Designing a Minibinder Against a DUF7674 Family Protein

The target is a DUF7674 family protein from the Chryseobacterium group, and the binder is a 64-residue minibinder.

Target sequence: MNKLNEEKAVEYIKQSFPKMESEIFSISGEHNFGCVLQLMVDRTKMLLDESNLFEIIEVIKKTEWIYKNGNSYVRYMIENIFVLCFNSLKKRAQTQQWKIIEQEICSDFLTIYNHQTQNNKMINSNY

Starting binder sequence: MRRRRRRSREDEELEEEFRAYRKRAFDFIYERGPGGDFDAMSPEDREEIELFFRLYRIWVDRFD

The two are predicted to dock like this:
Amino acid sequence: MNKLNEEKAVEYIKQSFPKMESEIFSISGEHNFGCVLQLMVDRTKMLLDESNLFEIIEVIKKTEWIYKNGNSYVRYMIENIFVLCFNSLKKRAQTQQWKIIEQEICSDFLTIYNHQTQNNKMINSNY
Amino acid sequence: MRRRRRRSREDEELEEEFRAYRKRAFDFIYERGPGGDFDAMSPEDREEIELFFRLYRIWVDRFD
Repeated sequence: MNKLNEEKAVEYIKQSFPKMESEIFSISGEHNFGCVLQLMVDRTKMLLDESNLFEIIEVIKKTEWIYKNGNSYVRYMIENIFVLCFNSLKKRAQTQQWKIIEQEICSDFLTIYNHQTQNNKMINSNY
Repeated sequence: MRRRRRRSREDEELEEEFRAYRKRAFDFIYERGPGGDFDAMSPEDREEIELFFRLYRIWVDRFD
């Protein structure tokens, strides 16, 4: 069973989103998955500002595919960078925009997101 | 009308410091990551990555 490592995950992102290729090339170490995931987050916020929900959903679905097929490290990084941004998207989105996006998020990502939201409340309460 | 609250100079400086720290952490993870295999990573490096993401979650919640 061969799972995607960070190099293969970045190649999949480049193939899925050709417009990101130049941005990915310009970061140090083009297979730096953390930096690439941060570019994906930044792109998702830009698309929300443009009200381009269709492309946001495409970003989410492609990332869900990577997560499903990724090794433990790829999955960990997606959880802690990409899925973590869902709270930011929800806060920035109009209520109807978020409802549309949320309907397309897979159960795995929603479960992770809900756990992150519960943990965040516990940290803020103790902090 | 969608209106973003103006950020203070202090908030902008803190966010820049976080972005610099995040970049260094991602570079550290990339340089030390054994092709993305946590099982091959030293316990010390793994602990550092986990600590970073604990702090990262706090910063993302504050600035997003």

Every structure and every binding outcome described here is computed, not measured.

1. The first mutant carries three mutations in the binder: F26Q, G35R and G36N. It is predicted to bind worse than the parent sequence, which is the starting design, so the parent stays. In the parent, Phe26 sits on helix 1, packs against the target's Gly34, Cys35 and Ile81, and makes a hydrogen bond from its backbone to the target's Asn32. Gly35 and Gly36 lie in the loop between the helices, where the backbone of Gly36 bonds to the target's Asn71. The mutant has no reliable modelled placement, so its new contacts cannot be read. One likely factor is that Gln is polar where Phe26 offers a greasy ring, but the three mutations are not separated.

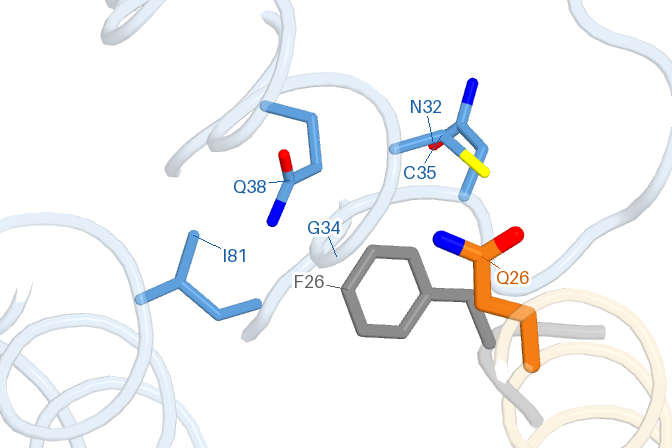
Close-up of F26Q, with the old side chain in gray, the new one in orange and the target's Asn32, Gly34, Cys35, Gln38 and Ile81 in blue. These views use one predicted model apiece and draw its polar contacts as dashes; the text counts only contacts that most of the models share.

2. The next mutant combines F26L, F38Y and F53K. It ranks far lower than the parent sequence, and none of the three is kept. We have met Phe26. Phe38, in the loop, packs on the target's Tyr73 and Tyr76, while Phe53, on helix 2, covers the target's Tyr76, Met77, Asn80 and Ile81. The model cannot place this mutant with confidence either. My inference is that a charged Lys is poorly suited to the largely hydrophobic surface under Phe53, though the other two changes may contribute.

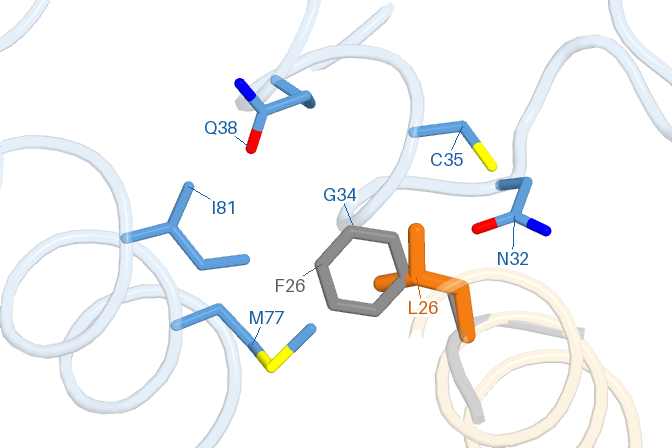
Close-up of F26L, with the mutant laid onto the parent's pose, beside the target's Asn32, Gly34, Cys35, Gln38, Met77 and Ile81.

3. Now R22K, F26L and F53N go in together. Predicted binding is much weaker than for the parent sequence, which again stays in place. Arg22, on helix 1, packs on the target's Gln38 and hydrogen-bonds to it; Lys would keep the positive charge. Phe26 and Phe53 both lose their aromatic rings, and Asn at 53 is small and polar. That loss of greasy surface probably hurts, but no trustworthy pose shows what replaces the old contacts, and the trio cannot be untangled.

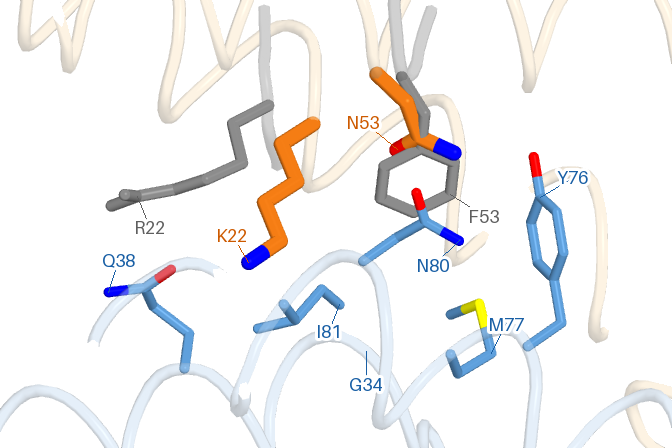
Close-up of R22K and F53N, with the mutant laid onto the parent's pose, beside the target's Gly34, Gln38, Tyr76, Met77, Asn80 and Ile81.

4. Here is a single mutation, F53D. It scores far below the parent sequence, and because nothing else changes, the predicted loss belongs to this position. Phe53 is the helix 2 residue that packs across the target's Tyr76, Met77, Asn80 and Ile81. Asp is smaller and negatively charged, so it presumably cannot replace that hydrophobic packing. The modelled position of the mutant is too uncertain to list new contacts. The parent keeps its Phe.

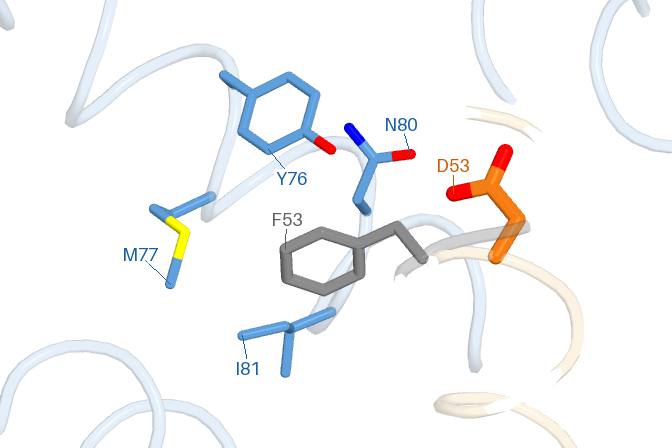
Close-up of F53D beside the target's Tyr76, Met77, Asn80 and Ile81.

5. The fifth mutant has F26Q, D27L and Y56F. The predicted effect is negative, and the parent sequence is unchanged. On helix 1, Asp27 hydrogen-bonds to the target's Asn32, next door to the Phe26 contacts. On helix 2, Tyr56 hydrogen-bonds to the target's Gln38 and packs on its Leu84. Leu at 27 and Phe at 56 both lack the polar group that the parent uses there, which may account for part of the drop. With no dependable pose and three changes at once, the share of each stays open.

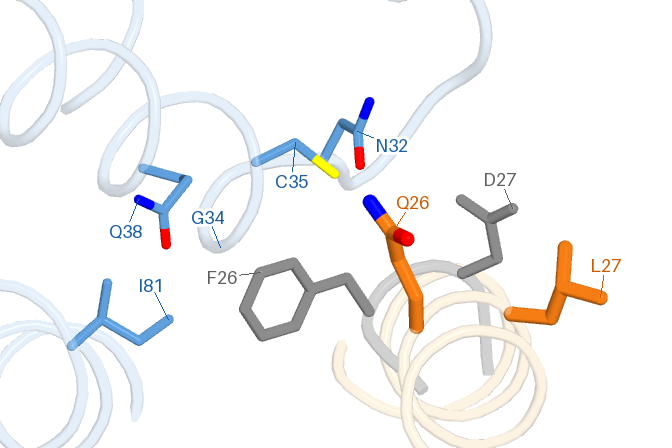
Close-up of F26Q and D27L beside the target's Asn32, Gly34, Cys35, Gln38 and Ile81.

6. Next come F26I, Y30H and F38Y. This mutant ranks lower than the parent sequence, so all three are dropped. Tyr30, on helix 1, packs on the target's His31 and Asn32; Phe26 and Phe38 do the jobs already described. Ile at 26 is still hydrophobic, but it is smaller than Phe and has no ring, so it may fill the space around the target's Gly34, Cys35 and Ile81 less well. The prediction does not settle on a pose, and any of the three could be responsible.

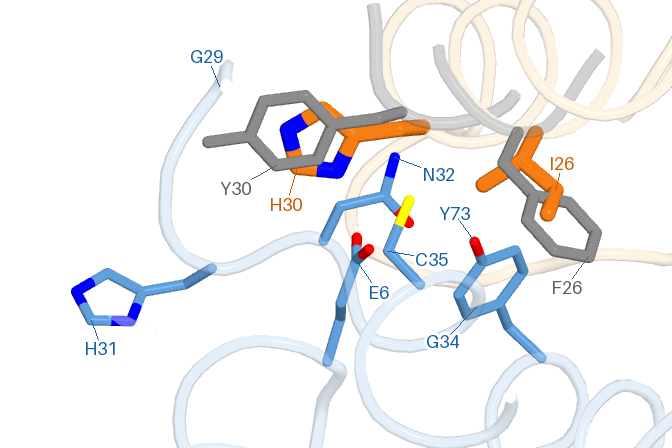
Close-up of F26I and Y30H beside the target's Glu6, Gly29, His31, Asn32, Gly34, Cys35 and Tyr73.

7. This mutant brings R22H, G36R and V60F. It is predicted to bind worse, and the parent sequence carries on. Val60 sits on helix 2 and packs on the target's Leu84, so Phe there keeps the greasy character but adds bulk. Arg at 36 puts a long charged side chain where Gly has none, and His at 22 replaces the Arg that bonds to the target's Gln38. Extra size at 36 or 60 may be hard to accommodate, but without a confident model that remains a guess.

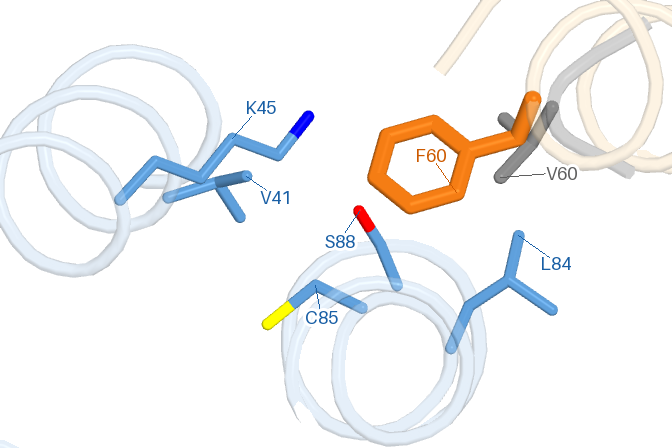
Close-up of V60F beside the target's Val41, Lys45, Leu84, Cys85 and Ser88.

8. R4E, G36W and Y56N are tried together. The mutant scores about level with the parent sequence, and the parent is retained. This time the pose is readable. Position 4, on helix 1, has no steady target contact before or after. Trp36 keeps the backbone hydrogen bond to the target's Asn71. Asn56 gives up the bond to the target's Gln38 and only grazes Asn80 and Leu84. Losing Tyr56's contacts might be expected to cost something, so the even result is not explained by the contacts; one change may offset another.

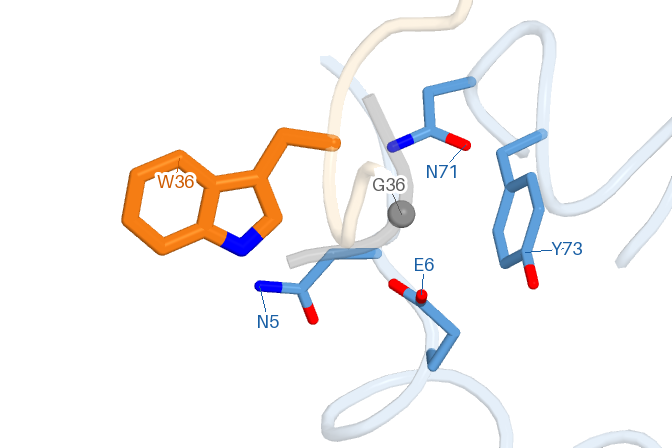
Close-up of G36W beside the target's Asn5, Glu6, Asn71 and Tyr73.

9. The ninth mutant joins Y30W, F53Y and R57N. Its predicted binding is far weaker than that of the parent sequence, and nothing is carried forward. Arg57, on helix 2, hydrogen-bonds to the target's Asn80 and packs on Leu84; Asn is shorter and uncharged, so it has less reach for both. Tyr at 53 keeps a ring but adds a polar hydroxyl over a mostly greasy patch. Either could matter, as could Trp30, and the unsettled pose does not let us choose.

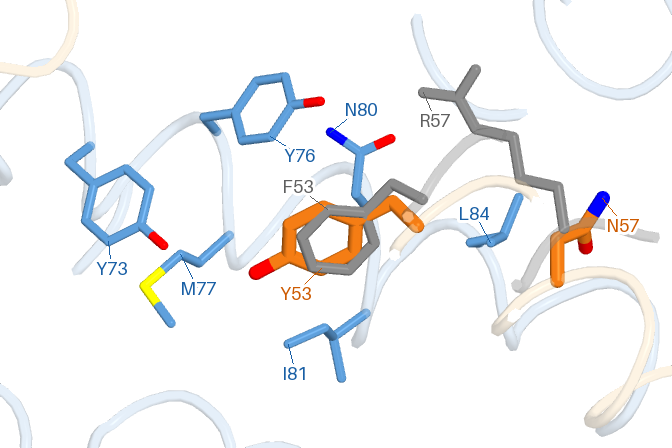
Close-up of F53Y and R57N beside the target's Tyr73, Tyr76, Met77, Asn80, Ile81 and Leu84.

10. Now three helix 2 mutations: E50I, R57L and V60K. The mutant ranks far below the parent sequence, which remains the reference. Glu50 makes only slight contact with the target's Tyr76. Arg57 and Val60 both pack on the target's Leu84, and Arg57 adds its bond to Asn80. Leu57 cannot make that side-chain hydrogen bond, and Lys60 places a charge where Val offered a greasy surface. Those swaps plausibly work against binding, but the new interface is not modelled clearly enough to apportion blame.

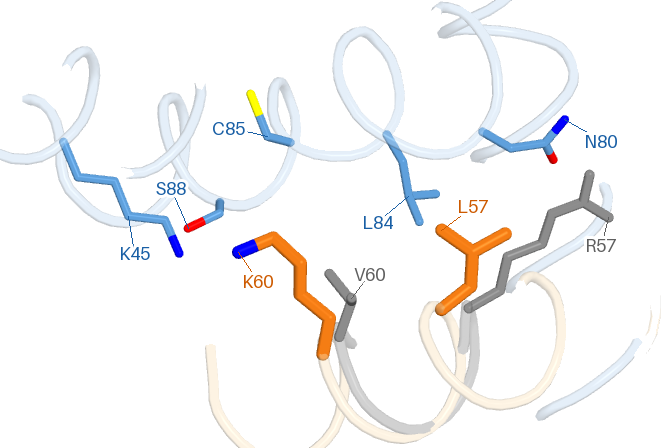
Close-up of R57L and V60K, with the mutant laid onto the parent's pose, beside the target's Lys45, Asn80, Leu84, Cys85 and Ser88.

11. Y30H, F53Q and D61S form the next set. The predicted effect is negative, and the parent sequence holds. Asp61, on helix 2, makes a salt bridge with the target's Lys91; Ser has no charge and cannot keep it. Gln53 is polar where Phe53 packs on the target's Tyr76, Met77, Asn80 and Ile81. Given what F53D does alone, the change at 53 is a reasonable suspect, though not a proven one. Once more, the mutant's contacts cannot be assigned.

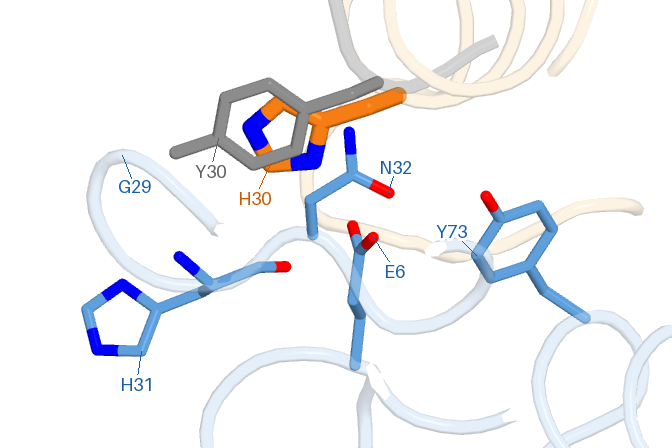
Close-up of Y30H beside the target's Glu6, Gly29, His31, Asn32 and Tyr73.

12. A single mutation again: F38I, in the loop. It is predicted to bind better than the parent sequence, so Ile38 is carried forward into a new parent. Both the old Phe and the new Ile pack on the target's Tyr73 and Tyr76. Elsewhere, Phe26 now also packs on the target's Gln38, and Tyr56 on Cys85. A compact, greasy side chain evidently suffices at 38 in the model, and the small gains nearby may help, but the contacts do not pin down the reason.

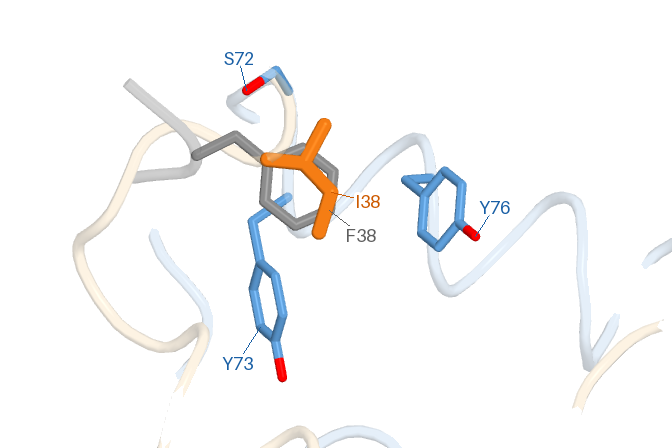
Close-up of F38I beside the target's Ser72, Tyr73 and Tyr76.

13. On the Ile38 parent, Y30Q, E31R and G33V are introduced. The mutant ranks far higher, and all three join the parent sequence. Tyr30 had packed on the target's Gly29, His31 and Asn32. Gln30 packs on Asn32 and Tyr73, and its side chain hydrogen-bonds to Tyr73 and to the backbone of Phe33. Val33, in the loop, packs on Tyr73, which Gly33 hardly reached. Arg31 touches nothing steadily. Backbone hydrogen bonds also appear from Gly36 to the backbone of Tyr73 and from Ile38 to Ser72, while Phe26 regains its own to Asn32 and loses its packing on Gln38. The added polar and greasy contacts probably share the benefit, which cannot be split among the three.

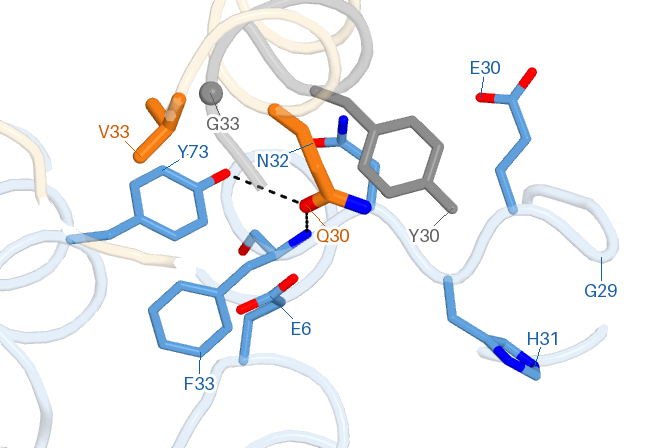
Close-up of Y30Q and G33V beside the target's Gly29, Glu30, His31, Asn32, Phe33, Tyr73 and Glu6.

14. One mutation follows, I29L on helix 1. It scores below the parent sequence, so Ile29 stays. The direct contacts look the same: Ile and Leu both pack on the target's Tyr73 and Met77. What changes is next door, where Gln30 loses its side-chain hydrogen bonds to Tyr73 and to the backbone of Phe33. Leu has the same atoms as Ile but a different shape, and that may be enough to disturb its neighbour.

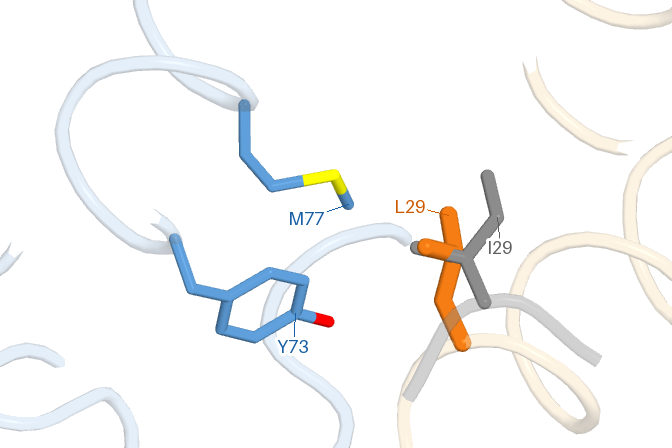
Close-up of I29L beside the target's Tyr73 and Met77.

15. Y56W, D61V and D64A come next. Predicted binding is weaker, and the parent sequence keeps its own residues. In this parent, Tyr56 hydrogen-bonds to the target's Gln38 and packs on Ile81, Leu84 and Cys85. Trp56 instead bonds to the backbone of Asn80 and packs only on Leu84. Asp61 had a hydrogen bond to the target's Asn120; Val61 merely packs there. Residue 64, in the loop at the end, has only light contact either way. Losing polar partners at 56 and 61 may explain the drop, with the split unknown.

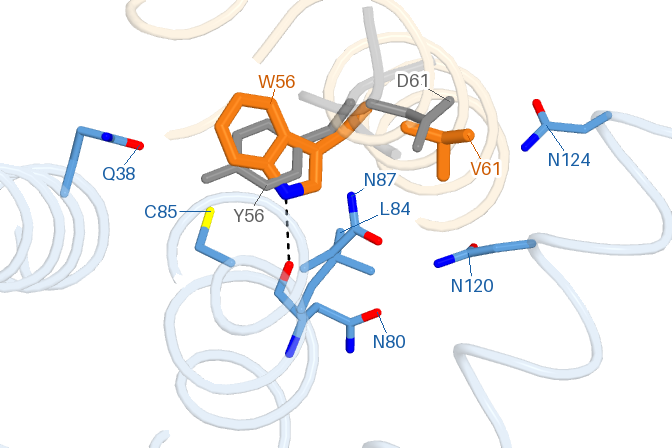
Close-up of Y56W and D61V beside the target's Gln38, Asn80, Leu84, Cys85, Asn87, Asn120 and Asn124.

16. The following mutant has G35D, I49A and D61A. It is predicted to bind better, and all three mutations enter the parent sequence. Asp35 has no steady contact, as before. Ala49, on helix 2, only brushes the target's Tyr76, where Ile49 packed. Ala61 gives up the hydrogen bond to Asn120 and lightly touches Lys91. Ile29 also loses its packing on Met77, and Val60 its packing on Cys85, while Gln30 gains a hydrogen bond to the backbone of His31. On balance contacts are lost, so they do not explain the improvement.

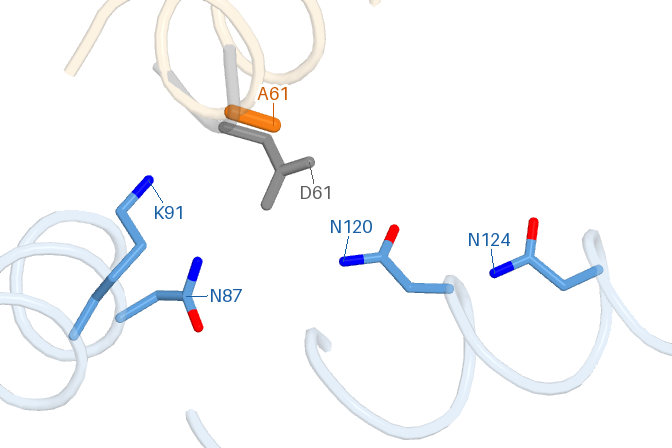
Close-up of D61A beside the target's Asn87, Lys91, Asn120 and Asn124.

17. Last, F53Y by itself. It ranks far lower than the parent sequence, which keeps Phe53. Tyr53 gains a hydrogen bond to the target's Asn80 and still packs there, but it no longer packs on Tyr76, Met77 or Ile81. Lys23, on helix 1, also loses its packing on Cys35, while Tyr56 and Val60 each pick up Cys85. The hydroxyl is the only chemical difference between Phe and Tyr, so its polarity probably fits this greasy patch badly, and one new bond does not make up for it.

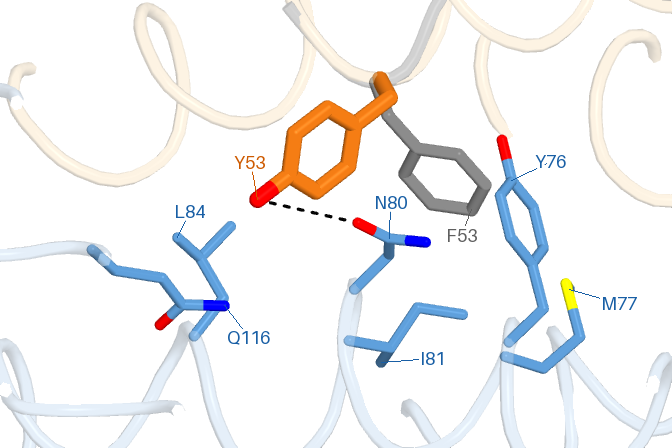
Close-up of F53Y beside the target's Tyr76, Met77, Asn80, Ile81, Leu84 and Gln116.

The overall best is therefore the parent sequence that comes out of mutant 16. It carries Y30Q, E31R, G33V, G35D, F38I, I49A and D61A, and is predicted to bind far better than the starting design.

Final binder sequence: MRRRRRRSREDEELEEEFRAYRKRAFDFIQRRVPDGDIDAMSPEDREEAELFFRLYRIWVARFD

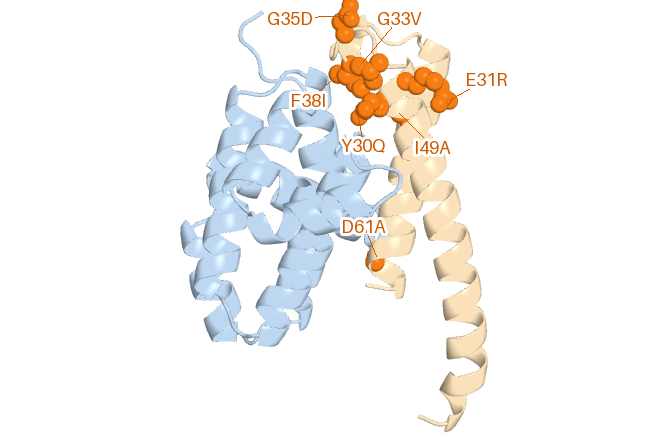
The whole final complex, with the target in pale blue, the binder in pale orange and the side chains that differ from the start as orange spheres.

So what does this target want from a binder? The clearest answer is at position 53, where the predictions favor Phe against the target's Tyr76, Met77, Asn80 and Ile81. Asp and Tyr each fail there alone, and Lys, Asn and Gln appear only in mutants that rank lower. At 38 a greasy Ile is favored over Phe, and at 29 Ile over Leu; both comparisons are clean.

Other lessons are less certain, because the mutations came in groups. Phe26 looks worth keeping against Gly34, Cys35 and Ile81, since Gln, Leu and Ile all sit in losing sets. Gln30 and Val33 arrive together with a large predicted gain around Asn32 and Tyr73, so a polar side chain at 30 and a small greasy one at 33 are sensible choices. Arg22, Asp27, Arg57 and Val60 are best left alone on present evidence. Tyr56 keeps a bond to Gln38 in the final model, though a mutant with Asn there holds level. Gly36 serves through its backbone, and Trp is tolerated there in that same mutant.

What the predictions advise against, above all, is charge or added polarity at 53. They also warn against counting contacts too literally: Asp61 starts with a salt bridge to Lys91, yet Ala61 belongs to a set that improves the prediction.